Biochemist: The target is a thioesterase domain-containing protein from Bacteroidota, and the binder is a 74-residue minibinder.

Target sequence: MQEKTTKIIEGIKAVIGKEEQLSPSPFMNWLKPVAVAAEYGSLTFEYKIREEMTNPMGHLHGGVIAGIIDDIMGATVYSLEKSSYFVTVNLSVDYFAPAVLGDVIHATTKVVKEGKTVINVGCELWLPAKKRLLAKASSNLMRLH

Starting design: SVEIEPIDALGRRHLVVLRRDGDRFRARLLLAPEGSTATRPSPADRVLRETVTRDEDVARLFYLMAVQELRQLA

Predicted complex (target, then binder):
């Protein structure tokens, strides 16, 4: 039995561990993700926390956390290679723990529902070195045509 | 070798190009002049984004992501 896949998922698998630009997106390029895992409905990217990503207290900025999550959720939907256009209609983020300059974090997405009209995607952000959950998120994307 | 995907998005012709250039691979997202229906790149196209790398897999992923992004806007 073949597991479901797409050209983009296989492309992401082929670049796992590589520190080079993954897409034309300037925001993704600024985040500098490294692919860790890919399968249909789930991506894991790794990020290193840089000084410009921190708030005045030296913690990873909540806005950057939301940006990371939104970006990888978008990449996840692109990787499904849908024929219809889906737009984000919400993003809900629960923040649980801080991360600091130099930390290496993982964002992992999971498509919870791949519906005809709505795709629901979850995401967890982890500090794997300490087995610490940093944030958990949910988003709905709605088909426009 | 070269791969080219012409895509109309946002009312304009775009071309996504993946090309071997010596020991490097170049993937480009191009915006053609207004009104263009070209299926091949030309010097008149504007380079919106590009990557140059020795790693074919990296350049191919960039190409595939660009094509999918444009198809979502078509």
């Amino acid at each position: 039995m073949q597991e479901k896949t797409t050209k983009i998922i296989e492309g992401i698998k082929a670049v796992i561990g590589k520190e080079e630009q993954l897409s034309p997106s300037p925001f993704m390029n600024w985040l500098k993700p490294v692919a860790v895992a890919a399968e249909y409905g789930s991506l894991t990217f790794e990020y290193k926390i840089r000084e410009e990503m921190t708030n005045p207290m030296g913690h990873l900025h909540g806005g950057v956390i939301a940006g990371i999550i939104d970006d990888i959720m978008g990449a996840t939907v692109y990787s499904l290679e849908k024929s219809s256009y889906f737009v984000t209609v919400n993003l809900s983020v629960d923040y649980f723990a801080p991360a600091v300059l130099g930390d290496v974090i993982h964002a992992t997405t999971k498509v919870v529902k791949e519906g005809k009209t709505v795709i629901n995607v979850g995401c967890e952000l982890w500090l794997p070195a300490k087995k610490r959950l940093l944030a958990k998120a949910s988003s709905n994307l709605m088909r426009l045509h | 070798s070269v791969e080219i995907e012409p895509i109309d998005a946002l009312g304009r012709r775009h071309l996504v190009v993946l090309r071997r250039d010596g020991d490097r691979f170049r993937a480009r997202l191009l915006l053609a002049p207004e009104g263009s229906t070209a299926t091949r790149p030309s010097p008149a196209d504007r380079v919106l984004r590009e990557t140059v790398t020795r790693d074919e897999d990296v350049a191919r992923l960039f190409y595939l992501m660009a094509v999918q992004e444009l198809r979502q806007l078509a």

How does the binder sit?

Structural biologist: Its helix lies against target K7, I8, G11 and I12, the loop from Q21 to P24, and a patch around Y78 and Y85. A binder strand and the loop after it reach target K18, E20, P24 and P26. All structures and binding outcomes here are computed estimates, and none has been measured.

Biochemist: What is the expected outcome of the first step, Q72A?

Structural biologist: Binding is likely comparable to the start. On the binder helix, Q72 rests against target Y78 and Y85 and hydrogen-bonds to the K82 backbone. Alanine loses that bond and only grazes the rings, so these contacts seem dispensable. The parent sequence, our best so far, changes only upon improvement.

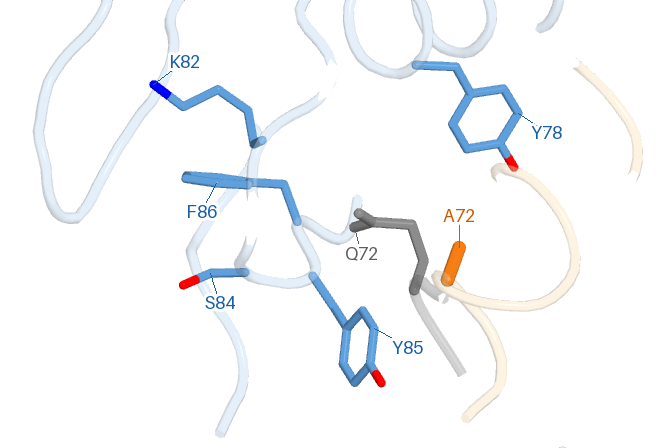
Q72A near target Y78, K82 and Y85, with the old side chain gray, the new one orange and target residues blue. Dashes in these pictures mark polar contacts in a single prediction; a bond that most other predictions lack is treated as absent in the text.

Biochemist: Would Q72L compromise the binder's hold?

Structural biologist: Unlikely; the predicted hold stays the same. Leucine keeps contact with both target tyrosines but cannot hydrogen-bond to K82, and binder L73 leaves target Y85. A nonpolar side chain brings no evident advantage here.

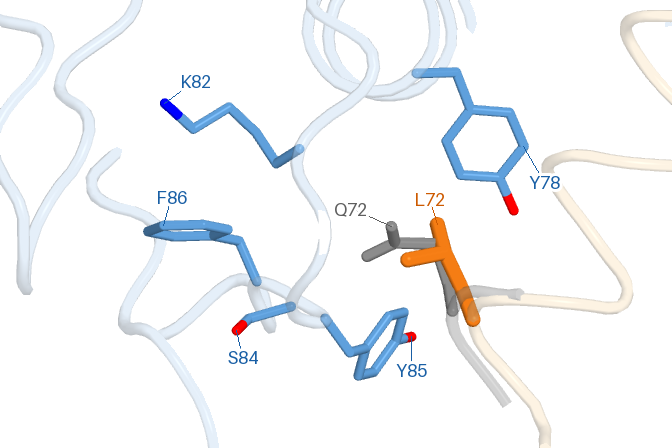
Q72L beside target Y78, K82 and Y85.

Biochemist: What does V58A do to binding?

Structural biologist: It strengthens predicted binding. Early in the binder helix, valine touches target V15 and E20. Alanine keeps only E20, and binder L73 loses target Y85. Those losses don't explain the gain, though alanine's greater preference for helices might. V58A enters the parent sequence.

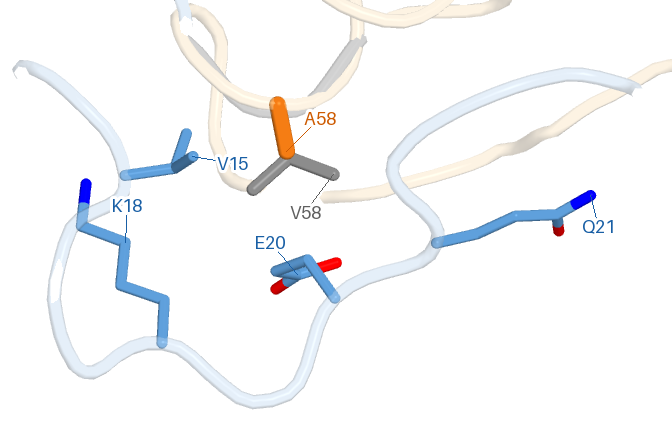
V58A with target V15, K18, E20 and Q21.

Biochemist: How should L64K compare with that new parent sequence?

Structural biologist: Binding is predicted to be greatly impaired. Leucine on the binder helix lies against target K7 and I8, whereas lysine retains only K7. Losing a hydrophobic contact while bringing two positive charges together is the probable cost.

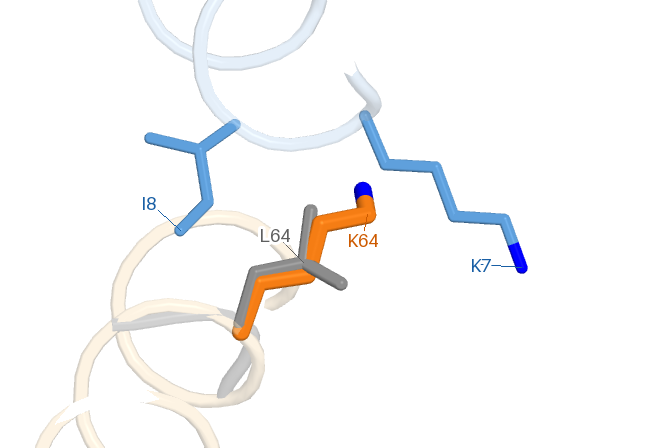
L64K next to target K7 and I8.

Biochemist: Would R71L loosen the hold?

Structural biologist: Probably not; the modelled hold is similar. This helix arginine has no consistent target partner, and leucine merely brushes target Y85, apparently burying too little surface to matter.

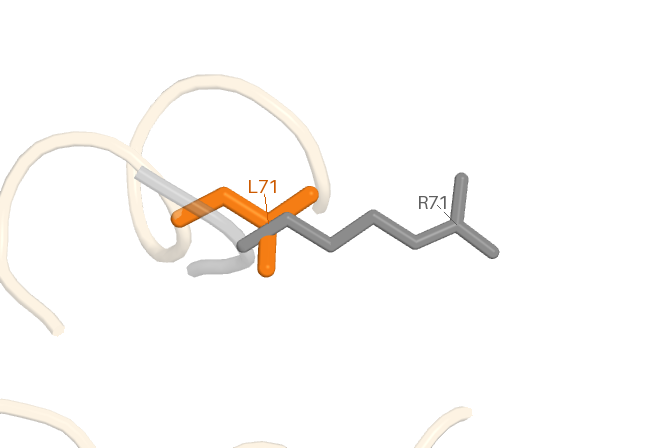
R71L, with no target residue close enough to be drawn.

Biochemist: What effect does L61I have?

Structural biologist: Nothing notable; predicted binding holds steady. From the binder helix, leucine meets target G11, I12 and L22, and isoleucine adds I8 and V15. Elsewhere, binder M65 gains target L22, binder E69 hydrogen-bonds to target S23, and binder R49 leaves target P26. The added contacts bring no net benefit, so leucine stays.

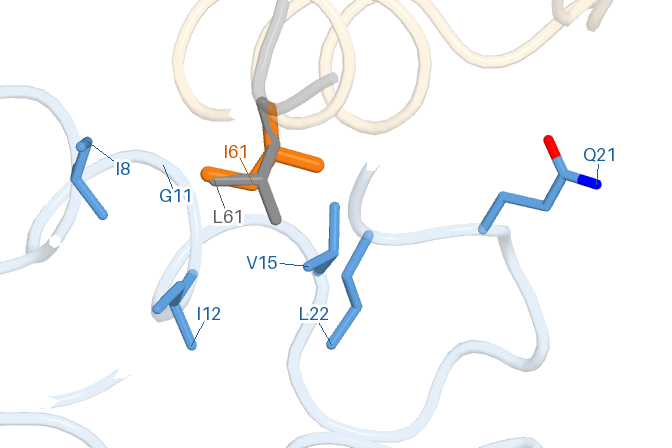
L61I among target I8, G11, I12, V15 and L22.

Biochemist: What is expected of T53N?

Structural biologist: Binding is predicted to be weaker than with the parent sequence. At this binder strand position, both residues hydrogen-bond to target E20, so the contacts offer no explanation. Threonine's branched side chain may support the strand better.

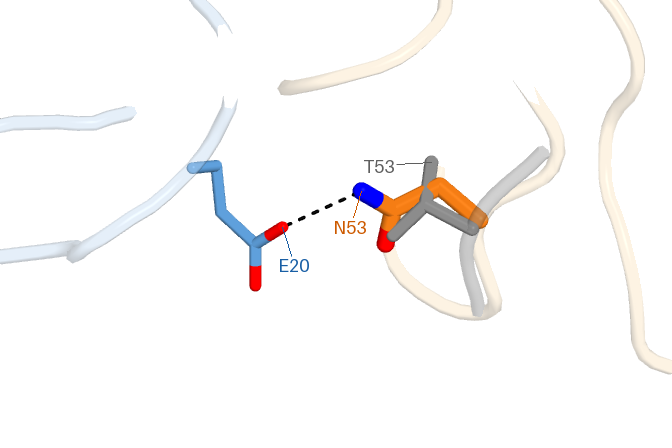
T53N alongside target E20.

Biochemist: Would R49G compromise the hold?

Structural biologist: Unlikely; the hold is predicted to tighten. Arginine on the same strand touches target P24 and P26 and hydrogen-bonds to the P24 backbone, while glycine hardly reaches P24. However, binder L29 now meets P24, and target Q21 gains a contact with binder T51 and a hydrogen bond from the backbone of binder E50. Removing bulk may let the sheet settle closer, outweighing a lost salt bridge between binder D57 and target K18. R49G is carried forward.

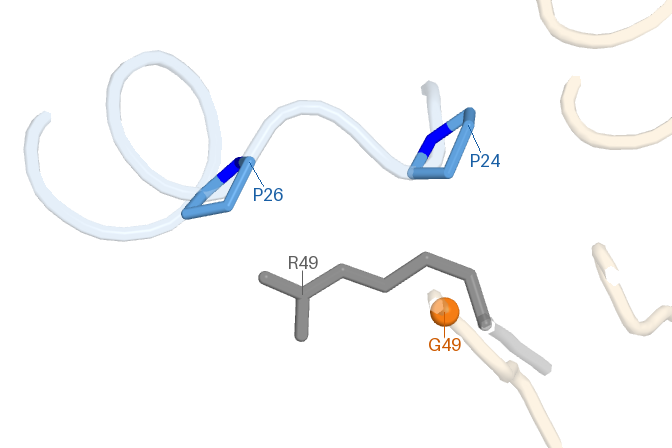
R49G near target P24 and P26.

Biochemist: What does D57N do?

Structural biologist: Little; computed binding is about the same. Both residues touch target A14 from the start of the binder helix. The salt bridge to target K18 is already absent in the parent sequence, which may make the charge expendable.

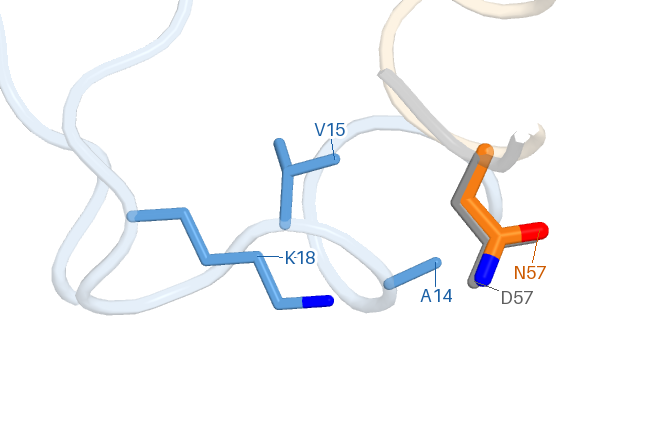
D57N with target A14, V15 and K18.

Biochemist: How does D55Y compare with the parent sequence?

Structural biologist: Expected binding is comparable. Aspartate in the binder loop forms a salt bridge with target K18 but sits near the negative E20. Tyrosine still leans on K18, and binder L61 gains target I8. Removing an attraction and a repulsion together may roughly cancel out.

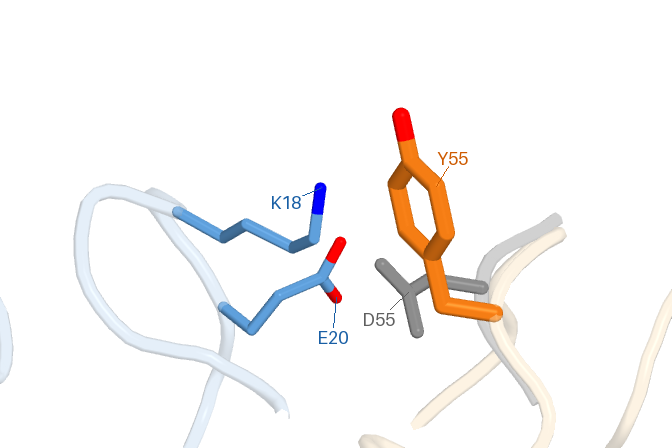
D55Y beside target K18 and E20.

Biochemist: Would M65S weaken the hold?

Structural biologist: Yes, the predicted loss is large. Methionine extends from the binder helix to target I8, S23, A75 and Y78. Serine keeps S23 and hydrogen-bonds to the backbone of target L22, but that seems a poor exchange for filling a largely hydrophobic pocket.

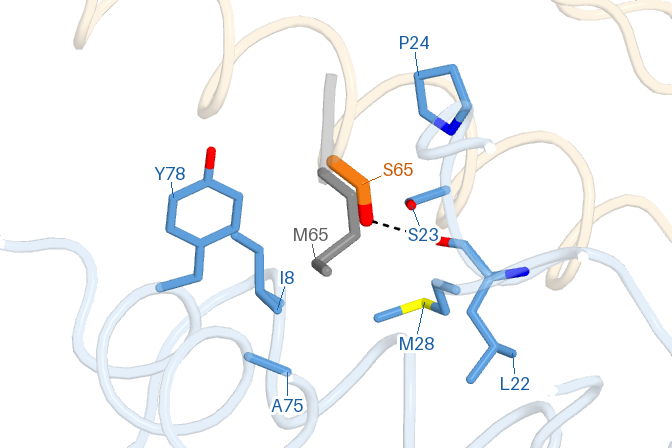
M65S among target I8, L22, S23, A75 and Y78.

Biochemist: What does E69M do to binding?

Structural biologist: It is predicted to strengthen it. Glutamate, one helical turn beyond binder M65, touches only target Y78. Methionine spans Y78 and P24, plausibly extending the hydrophobic patch while sparing a charge from partial burial. E69M joins the parent sequence.

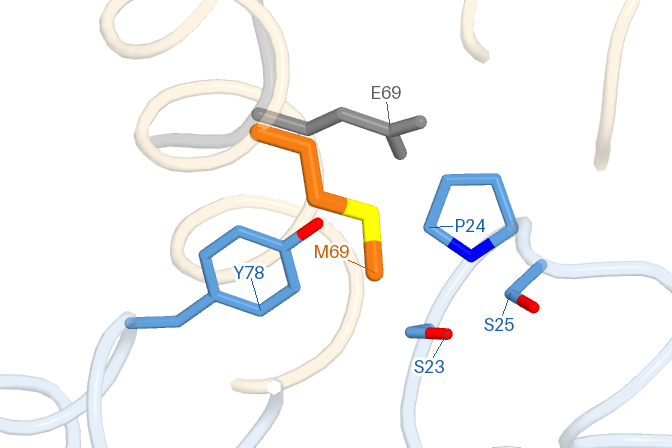
E69M with target S23, P24, S25 and Y78.

Biochemist: What is the outlook for F62L?

Structural biologist: Predicted binding is far worse. The helix phenylalanine covers target S23 and P24, while leucine shifts to Q21, L22 and S23. Binder L29 and A66 also lose P24, and binder E50 loses its bond to Q21, although the salt bridge from binder D57 to target K18 returns. The ring seems to organize the fit around the proline.

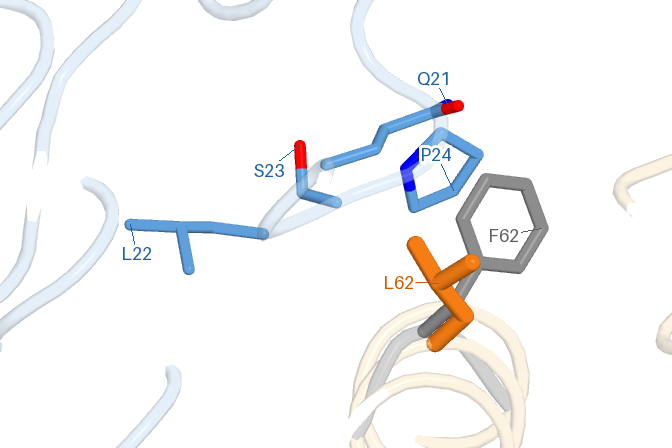
F62L against target Q21, L22, S23 and P24.

Biochemist: Would Q68K compromise the hold?

Structural biologist: Yes, it is expected to weaken. Like glutamine at this helix position, lysine contacts target I8 and Y78 and hydrogen-bonds to the K82 backbone. But it loses target E81, and binder M65 loses Y78. A longer, charged side chain may disturb the neighboring packing.

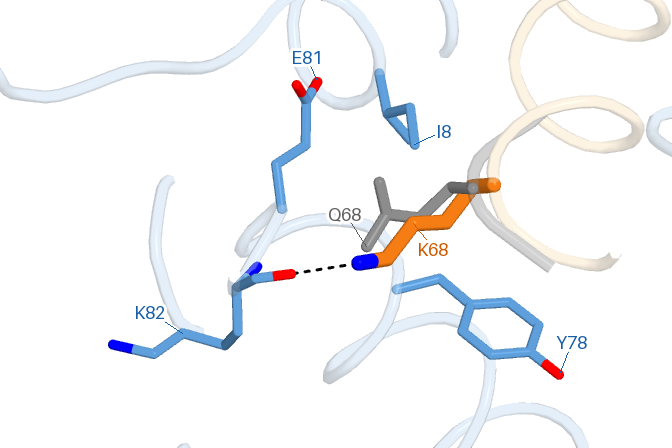
Q68K near target I8, Y78, E81 and K82.

Biochemist: How does Q72F affect binding?

Structural biologist: It holds steady in the prediction. In the current parent sequence, glutamine touches target Y78 and Y85 and hydrogen-bonds to the K82 and S84 backbones. Phenylalanine lies against all of these plus V77, apparently an even trade of hydrogen bonds for surface contact.

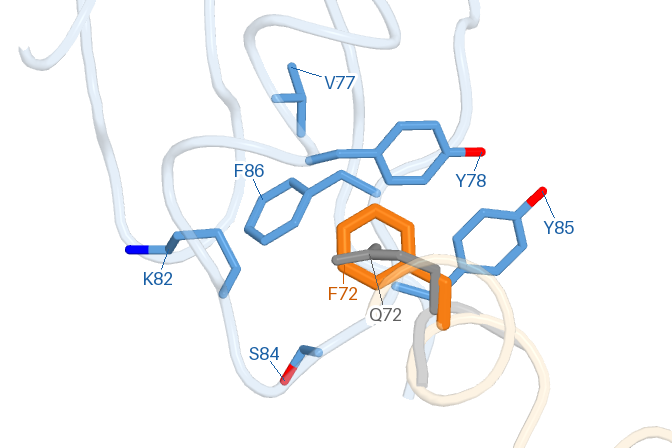
Q72F among target V77, Y78, K82, S84 and Y85.

Biochemist: And the expected outcome of Q72D?

Structural biologist: Likely comparable to the parent sequence. Aspartate keeps the target tyrosines but drops the backbone hydrogen bonds, and binder L73 loses target Y85. With small, aliphatic, aromatic and acidic substitutions all tolerated, this position looks permissive.

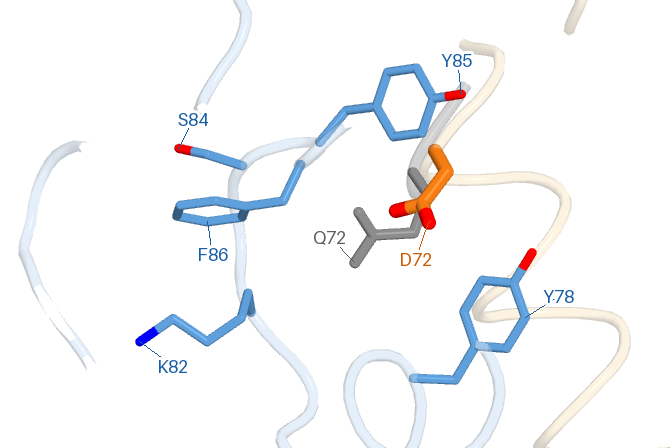
Q72D beside target Y78, K82, S84 and Y85.

Biochemist: Would R71T loosen the hold?

Structural biologist: Unlikely; the computed hold is much the same. Arginine now just skims target S83, and threonine does likewise, so there seems little to lose.

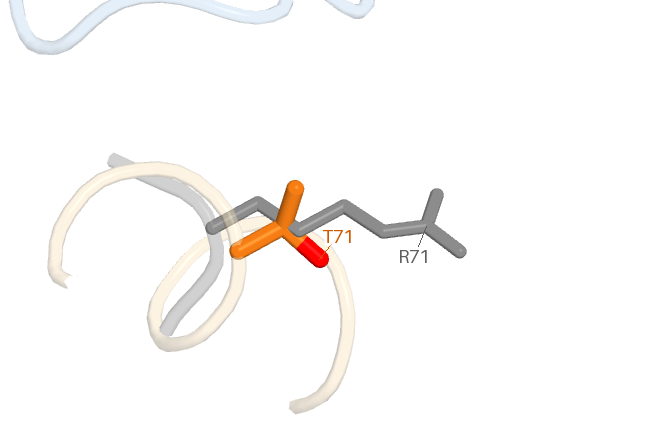
R71T, with no target residue near enough to show.

Biochemist: What does R71K do?

Structural biologist: Nothing notable to predicted binding. Lysine preserves the charge and gives up the faint touch on target S83, consistent with a position outside the working interface.

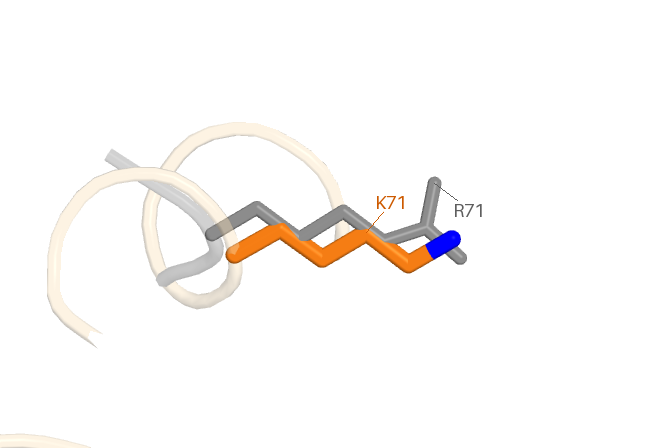
R71K, with no target residue within drawing range.

Biochemist: How should A66I fare against the parent sequence?

Structural biologist: Binding is predicted to be severely impaired. Both residues touch target P24 from the binder helix, but with isoleucine, binder L29 loses P24, and binder E50 and T51 lose target Q21. The added bulk may wedge the sheet away from the target loop, and a restored salt bridge between binder D57 and target K18 does not compensate.

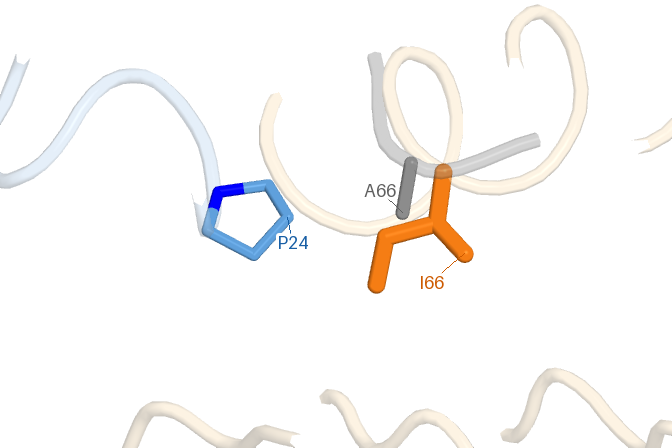
A66I next to target P24.

Biochemist: Which design ranks highest overall?

Structural biologist: The one carrying V58A, R49G and E69M. It is predicted to bind far better than the start, with a confidently modelled interface.

Final design: SVEIEPIDALGRRHLVVLRRDGDRFRARLLLAPEGSTATRPSPADRVLGETVTRDEDAARLFYLMAVQMLRQLA

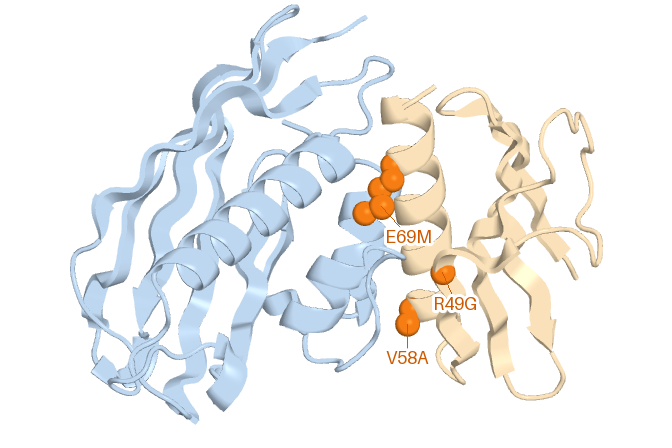
The final complex, with the target pale blue, the binder pale orange and the substitutions R49G, V58A and E69M as orange spheres.

Biochemist: So what does this target want from a binder?

Structural biologist: The predictions favor a hydrophobic helix face against target I8, L22, P24 and Y78. On the binder, that means leucine or isoleucine at 61, phenylalanine at 62, leucine at 64 and methionines at 65 and 69, supported by the polar Q68 and T53. They also favor small side chains: alanine at 58, and glycine at 49 with alanine at 66, which seem to leave room for the sheet to meet target Q21 and P24.

Binder positions 55, 57, 71 and 72 tolerate the substitutions tried, without gain. The changes to avoid are lysine at 64 or 68, a short polar residue at 65, asparagine at 53, loss of the ring at 62 and extra bulk at 66.